An aspartate in an exposed loop marks this site on the target, a glutathione-dependent peroxiredoxin from Roseobacteraceae. The binder is an antibody Fv, and both its heavy chain (HC) and light chain (LC) reach that aspartate. Nothing here is measured: structures and effects on binding alike come from computation.

Target: MAIEVGERLPEGTLLRRADGRNEEVPTRDLFANRRVVLFGVPGAFTGTCSTAHVPSYMRVMAPLAARGVDEVVCVSVNDPWVMQAWGESTGATMAGITLLADPSGDWVEALGQSFTYAPSGFYGRCRRFSALVEDGVVRIWHEELGAGVCEATAGEAMLAAMA

Starting design: VH: QVQLVQSGAEVKKPGSSVKVSCKASGYTFTDYLISWVRQAPGQGLEYLGYIGAYDGFTNYNEKFKGRVTITADKSTSTAYMELSSLRSEDTAVYYCARRLTSSLGDSVYDVWGQGTMVTVSS VL: DVVMTQSPLSLPVTLGQPASISCRSSQSLYRSYSSNLLNWFQQRPGQSPRRLIYKASNRASGVPDRFSGSGSGTDFTLKISRVEAEDVGVYYCMQSKQYPFTFGQGTKLEIK

Folding the sequences together gives this model.
Amino acid sequence: MAIEVGERLPEGTLLRRADGRNEEVPTRDLFANRRVVLFGVPGAFTGTCSTAHVPSYMRVMAPLAARGVDEVVCVSVNDPWVMQAWGESTGATMAGITLLADPSGDWVEALGQSFTYAPSGFYGRCRRFSALVEDGVVRIWHEELGAGVCEATAGEAMLAAMA
Amino acid sequence: QVQLVQSGAEVKKPGSSVKVSCKASGYTFTDYLISWVRQAPGQGLEYLGYIGAYDGFTNYNEKFKGRVTITADKSTSTAYMELSSLRSEDTAVYYCARRLTSSLGDSVYDVWGQGTMVTVSS
Amino acid sequence: DVVMTQSPLSLPVTLGQPASISCRSSQSLYRSYSSNLLNWFQQRPGQSPRRLIYKASNRASGVPDRFSGSGSGTDFTLKISRVEAEDVGVYYCMQSKQYPFTFGQGTKLEIK
């Protein structure tokens, strides 16, 4: 089910690589008492995610920070090794984007964003979305109307919606 | 050139409120956050909260439990901090300081106001 | 809240000699990959605080190169390679990893 503005995000635990280990990132620690831009993608290393979605947020990091955004977070149903390598490959990590894995897909499913598309090998993956989240509560929520489209969820659209 | 200029010293009775102003100049006010930090006489520094000048989003230290209110006026490039239900232990110098919010931390308190002494006594 | 502990709290130093101030946090200040969100401030007598160091080791604009910061995780150090008379004051570490931002108790540097 689509999440609505004013709803609280479900709690869960995401993963990242840090200092040669998998670090747990509880969503409560990520969102509590903070202003976070969150975007979800179908998969690391895939075309639209790598060439459009991530770069769009890299372009707007400075103006988002000036608006009081504490962190820009990308979530994907991948493992944390894949997310780390992808963050390095795209330059997203250097730009300050936090890349987090939901390997089981449980949190993405709790968001109502899980989908399967077998022709691309996507099983239980995350639909493309973006959100502004304040203290765990959704203030802006954007989804795309079509596969392979990155317009409403792009960084520029998020920045415009915060005006 | 970048400056934060605060309002003058205040003497207040317990139970009253104080509102301190912080006028910014030399930069685009809405591009930064303003935090408030206080220092009791002879003591260390304590964070009160911040405001995002662009959209008015605030964060408060829970220790003050609804007694602090931070506002901003874009048209005058001025931030305000109001502390209510004053107690003698609120006697302190109150500072405003500029920052950008970011996990990157590049511009945290790079410019400070001159401080405003608030004395709470009967 | 993240507790910041400085040592020493009082630091008498002979002019021209080095000085070192330690800051320990109750939890790791590492958040962004290779960034530690630890800052150092100087407060000269009767003045507002002045930023010296950000992200543990980056010198702020206009800060003399005799000041340097180091450390990671929970343990951080501010060093002054050669203390000058103008360095008298109180030095504070501050974490900017999570709200509320918290300061160490301060280290008062004085000339012997």

Numbering runs sequentially along each chain. Binder residues carry HC or LC, and all others, including that aspartate, Asp70, belong to the target. Each variant is built on and compared with the working design, the best so far.

## HC position 59

HC Asn59, in CDR-H2, hydrogen-bonds to target Asn33. What happens to binding with aspartate in its place?

Prediction: It likely drops sharply. The model finds no reliable placement for the variant. Aspartate has a similar shape but is charged and cannot donate a hydrogen bond, which may spoil the pairing.

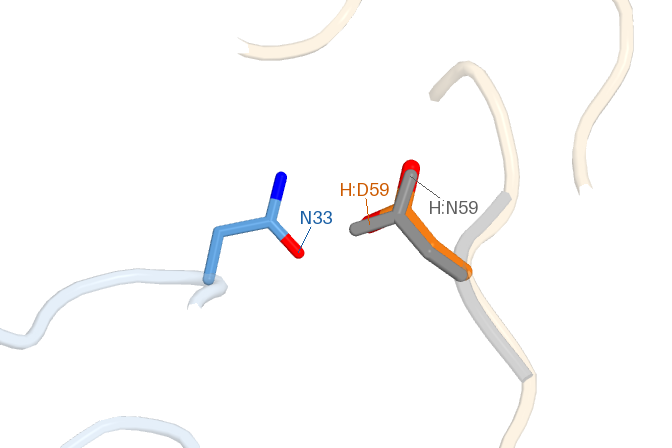
Aspartate in place of HC Asn59 near target Asn33, overlaid on the earlier pose, with the old side chain gray, the new one orange and the target blue. Each close-up shows one of several predicted models, with close polar atoms joined by dashes; the discussion ignores those that don't recur across predictions.

## HC position 54

HC Tyr54, in CDR-H2, rests against target Arg67. With glutamate in its place, would the binder lose grip?

Prediction: Yes, its modelled grip would loosen greatly. How it would sit is uncertain. Although glutamate could pair with arginine, the broad aromatic face seems to matter more than an opposite charge.

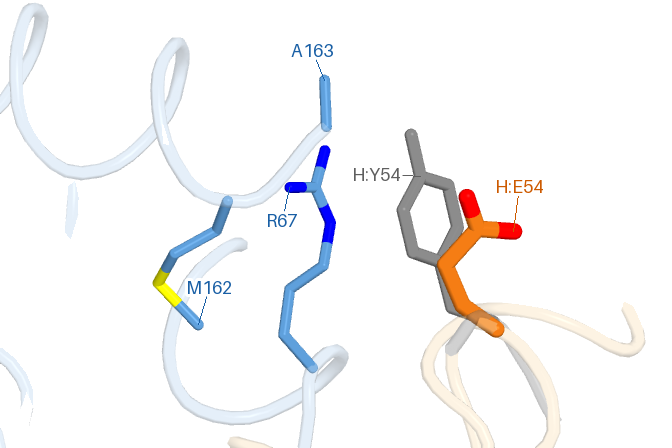
Glutamate in place of HC Tyr54, overlaid on the earlier pose near target Arg67, Met162 and Ala163.

## HC positions 50 and 99

HC Tyr50 grazes target Gly68 and Asp70, and HC Arg99 just reaches Asp70. What happens when the binder carries isoleucine in place of HC Tyr50 and leucine in place of HC Arg99?

Prediction: Binding probably deteriorates severely, and no dependable complex emerges. Removing polar groups near Asp70 may be costly, but neither replacement can be blamed alone.

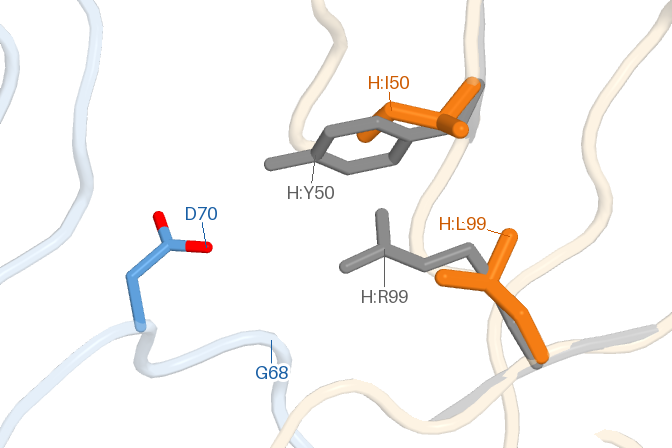
Isoleucine in place of HC Tyr50 and leucine in place of HC Arg99, overlaid on the earlier pose near target Gly68 and Asp70.

## HC position 57

HC Phe57, in CDR-H2, lies against target Arg35 and Glu134. What happens to binding with tyrosine in its place?

Prediction: It likely goes up, and the replacement joins the working design. The ring keeps both partners. Its added hydroxyl may suit these charged surroundings, though no new hydrogen bond appears.

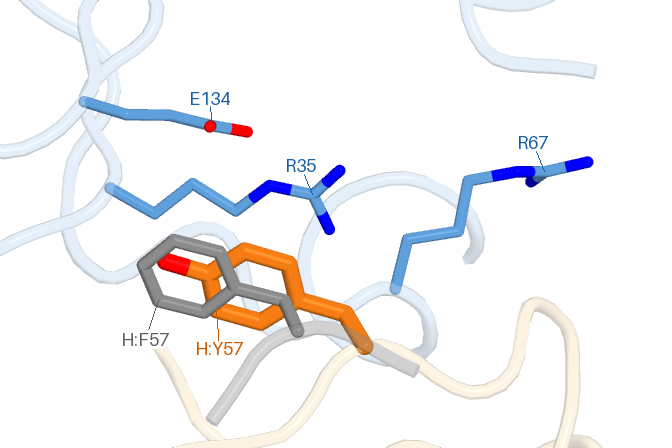
Tyrosine in place of HC Phe57, with target Arg35, Arg67 and Glu134.

## LC position 34

LC Ser34, in CDR-L1, has no lasting contact with the target. Would asparagine in its place cost the binder grip?

Prediction: No, its expected grip stays about the same, and the working design keeps serine. Asparagine also finds no regular partner, which may be why the exchange matters little.

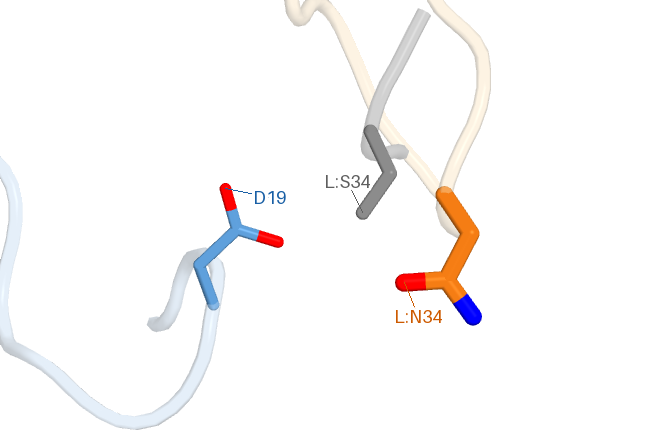
Asparagine in place of LC Ser34, with target Asp19.

## HC position 52

HC Gly52, in CDR-H2, lightly brushes target Ala66. What happens when the binder carries glutamine in its place?

Prediction: Binding probably becomes much worse. The model cannot settle on a bound arrangement. Glycine has no side chain, and there may be no room for one here.

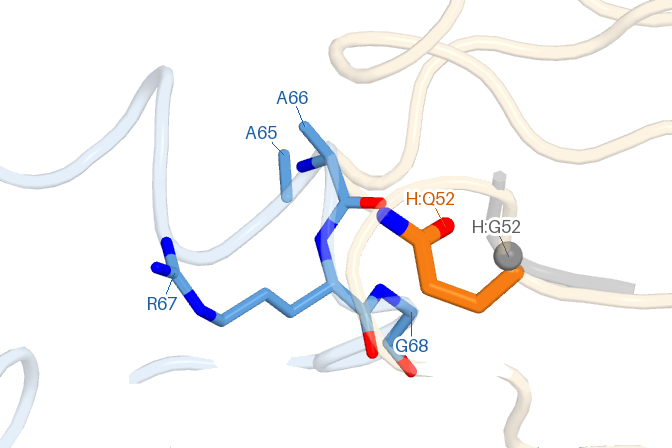
Glutamine in place of HC Gly52, overlaid on the earlier pose near target Ala65 through Gly68.

## HC position 31

HC Asp31, in CDR-H1, makes glancing contact with target Ala66. What happens to binding with phenylalanine in its place?

Prediction: It likely falls steeply, leaving no convincing fit. So faint a contact does not explain the loss, though a bulky ring might crowd the target helix.

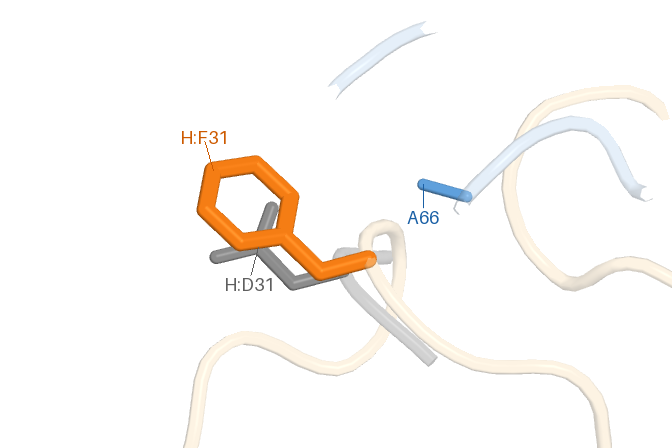
Phenylalanine in place of HC Asp31, overlaid on the earlier pose near target Ala66.

## LC position 32

LC Ser32, in CDR-L1, sits against target Arg16. If the variant with glutamate in its place were made, would it lose grip?

Prediction: Yes, its computed grip would be far looser. No trustworthy pose results. The longer side chain may not fit, whatever attraction the arginine offers.

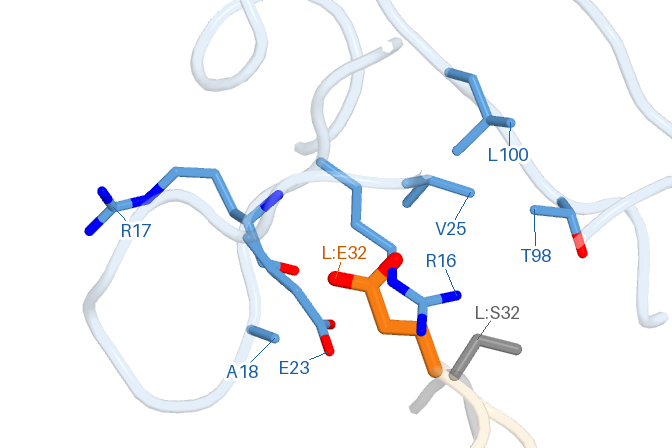
Glutamate in place of LC Ser32, overlaid on the earlier pose near target Arg16, Glu23 and their neighbours.

## HC position 100

HC Leu100, in CDR-H3, leans on Ala65 in a target helix. What happens when the binder carries arginine in its place?

Prediction: Binding probably deteriorates badly, and the new contacts cannot be established. A small nonpolar patch plausibly suits leucine better than a long, charged side chain.

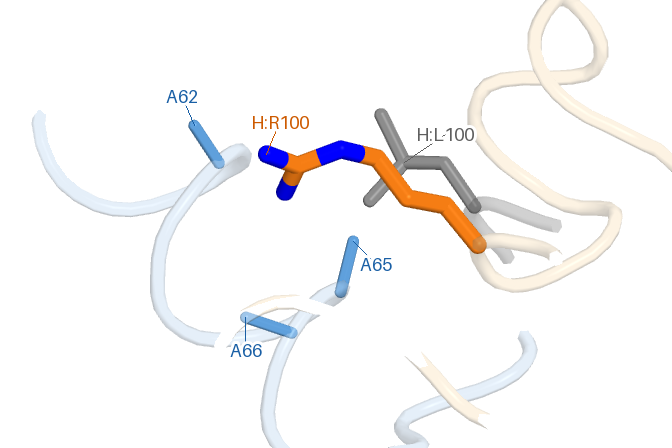
Arginine in place of HC Leu100, with target Ala62, Ala65 and Ala66.

## Valine at HC position 52

HC Gly52 only skims target Ala66. What happens to binding with valine in its place?

Prediction: It likely goes far down, with no credible docking. Valine is shorter than glutamine and nonpolar, so the trouble may lie in added bulk or in losing glycine's backbone freedom.

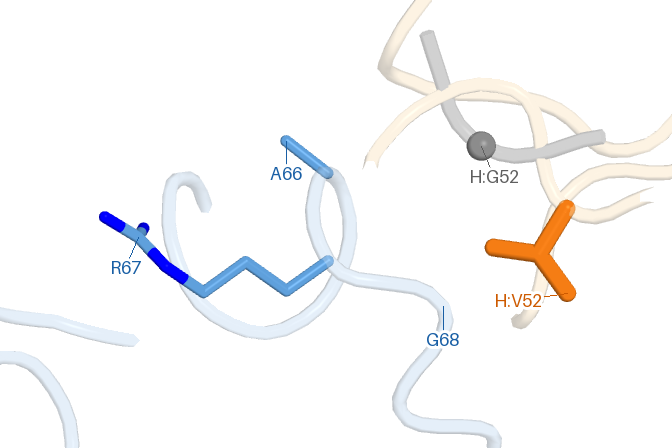
Valine in place of HC Gly52, with target Ala66, Arg67 and Gly68.

## LC position 99

LC Tyr99, in CDR-L3, presses against target Asp70 and hydrogen-bonds to it. With leucine in its place, would the binder lose grip?

Prediction: Yes, its grip is expected to weaken drastically. The bound position becomes unclear. Leucine has neither ring nor hydroxyl, which probably deprives Asp70 of a polar partner.

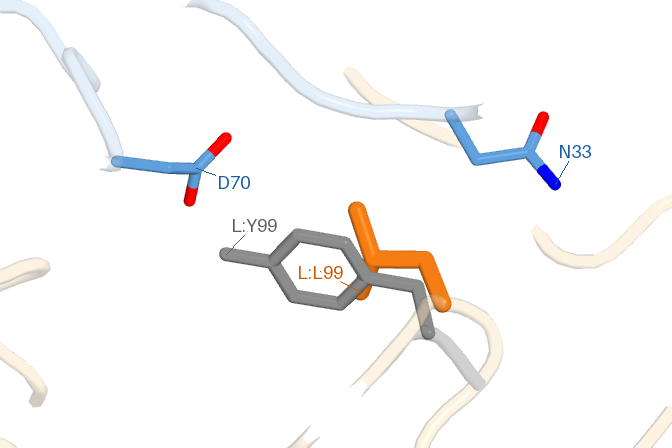
Leucine in place of LC Tyr99, with target Asn33 and Asp70.

## Asparagine at HC position 52

HC Gly52 lies just within reach of target Ala66. What happens when the binder carries asparagine in its place?

Prediction: Binding probably suffers heavily, again without a reliable pose. Polar and nonpolar side chains fare alike here, suggesting a need for glycine's size or flexibility.

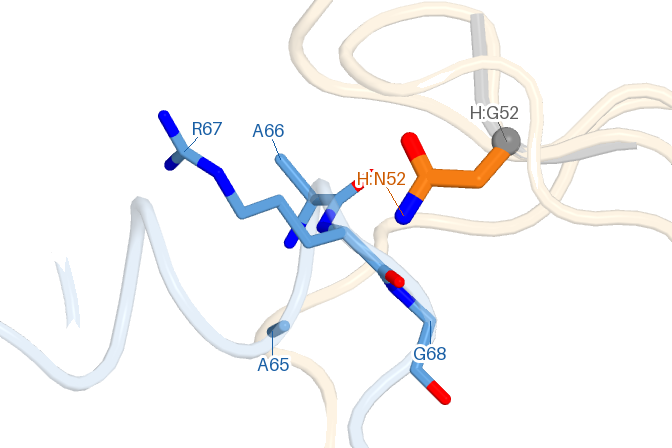
Asparagine in place of HC Gly52, overlaid on the earlier pose near target Ala65 through Gly68.

## LC position 35

LC Ser35, in CDR-L1, makes no consistent contact with the target. What happens to binding with glycine in its place?

Prediction: It likely rises sharply, and the working design takes the glycine. The position itself still has no steady partner, but contacts appear elsewhere. LC Tyr30 hydrogen-bonds to target Glu23, LC Arg31 hydrogen-bonds to the backbone of target Asp29, and HC Tyr50 settles against target Gly68. Glycine may let the loop adopt a shape that seats the whole Fv better.

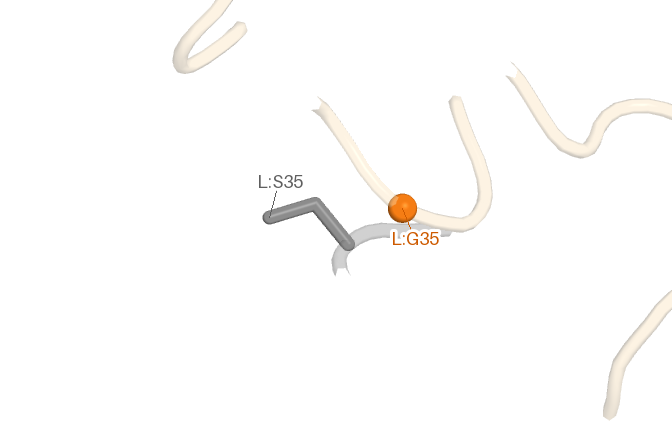
Glycine in place of LC Ser35, with no target residue near enough to draw.

## LC positions 34 and 96

Neither LC Ser34 nor LC Ser96, in CDR-L3, steadily touches the target. With asparagine in place of LC Ser34 and aspartate in place of LC Ser96, would the binder lose grip?

Prediction: No, its modelled grip would tighten, and both replacements are carried forward. LC Asn34 grazes target Glu71, while LC Asp96 finds no lasting partner, so the contacts explain little. Asparagine alone makes little difference before LC Gly35 is present, but the background now differs and neither replacement can take sole credit.

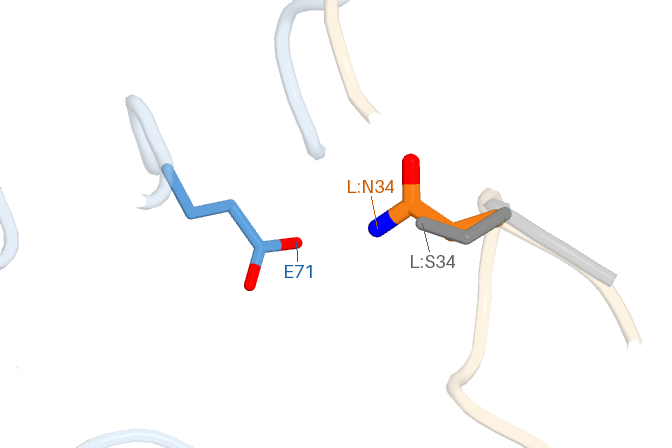
Asparagine in place of LC Ser34, with target Glu71.

## LC position 33

LC Tyr33, in CDR-L1, nestles against target Arg16, Thr93, Thr98 and Leu99, and hydrogen-bonds to the Leu99 backbone. What happens when the binder carries glutamate in its place?

Prediction: Binding probably deteriorates greatly. Glutamate keeps only the contact with Thr98, while LC Ser32 comes to rest on target Arg16. Losing the ring's broad packing and the hydrogen bond is the likely cause.

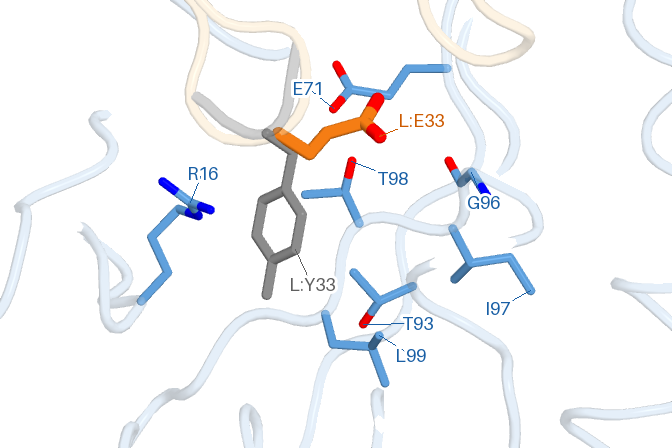
Glutamate in place of LC Tyr33, with target residues including Arg16, Thr93, Thr98 and Leu99.

## HC position 33 and LC position 32

HC Leu33, in CDR-H1, rests on target Ala66 and Gly68, and LC Ser32 now hydrogen-bonds to target Glu23. What happens to binding with methionine in place of HC Leu33 and phenylalanine in place of LC Ser32?

Prediction: It likely plunges, and the model cannot place the binder with confidence. Phenylalanine lacks serine's hydroxyl and methionine may fit less snugly, but their effects cannot be separated.

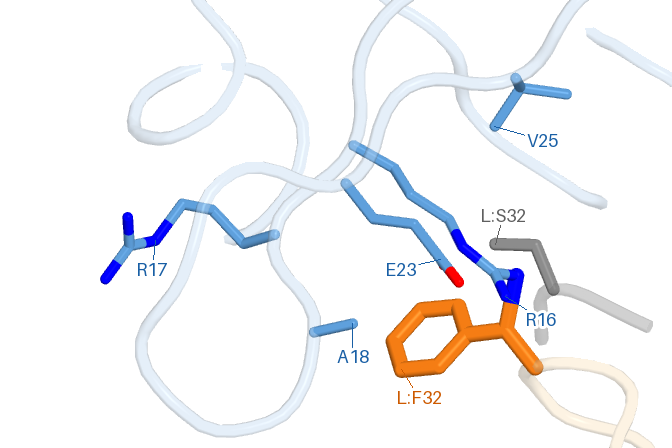
Phenylalanine in place of LC Ser32, with target Arg16, Arg17, Ala18, Glu23 and Val25.

## The final design

The best design overall has tyrosine in place of HC Phe57, asparagine in place of LC Ser34, glycine in place of LC Ser35 and aspartate in place of LC Ser96. It is predicted to bind far better than the start, and its interface is modelled with confidence.

Final design: VH: QVQLVQSGAEVKKPGSSVKVSCKASGYTFTDYLISWVRQAPGQGLEYLGYIGAYDGYTNYNEKFKGRVTITADKSTSTAYMELSSLRSEDTAVYYCARRLTSSLGDSVYDVWGQGTMVTVSS VL: DVVMTQSPLSLPVTLGQPASISCRSSQSLYRSYNGNLLNWFQQRPGQSPRRLIYKASNRASGVPDRFSGSGSGTDFTLKISRVEAEDVGVYYCMQDKQYPFTFGQGTKLEIK

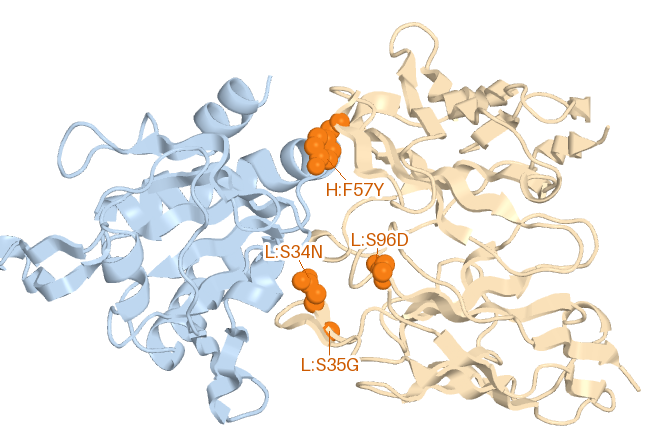
The whole final complex, with the target pale blue, the binder pale orange and the side chains that differ from the start as orange spheres.

## What does this target want from a binder?

The predictions favor tyrosines at the main contacts: LC Tyr99 on target Asp70, LC Tyr33 against target Arg16, Thr93, Thr98 and Leu99, HC Tyr54 on target Arg67 and HC Tyr57 on target Arg35. Along the target helix bearing Ala65 and Ala66, they favor nonpolar HC Leu100 and glycine at HC position 52. HC Leu33 and HC Leu104 also cover that helix, and HC Thr101 bonds to the Asp70 backbone, though none of these three is varied alone.

In CDR-L1, the predictions favor glycine at LC position 35 and a small polar residue at LC position 32, which joins LC Tyr30 in bonding to target Glu23. LC Asn34 and LC Asp96 are favored as a pair, despite making little direct contact.

They disfavor side chains at HC position 52, acids at HC positions 54 and 59 or LC positions 32 and 33, arginine at HC position 100, phenylalanine at HC position 31 and leucine at LC position 99. Making HC Tyr50 and HC Arg99 both aliphatic is also disfavored. In these models, a nearby target arginine is not reason enough to introduce glutamate.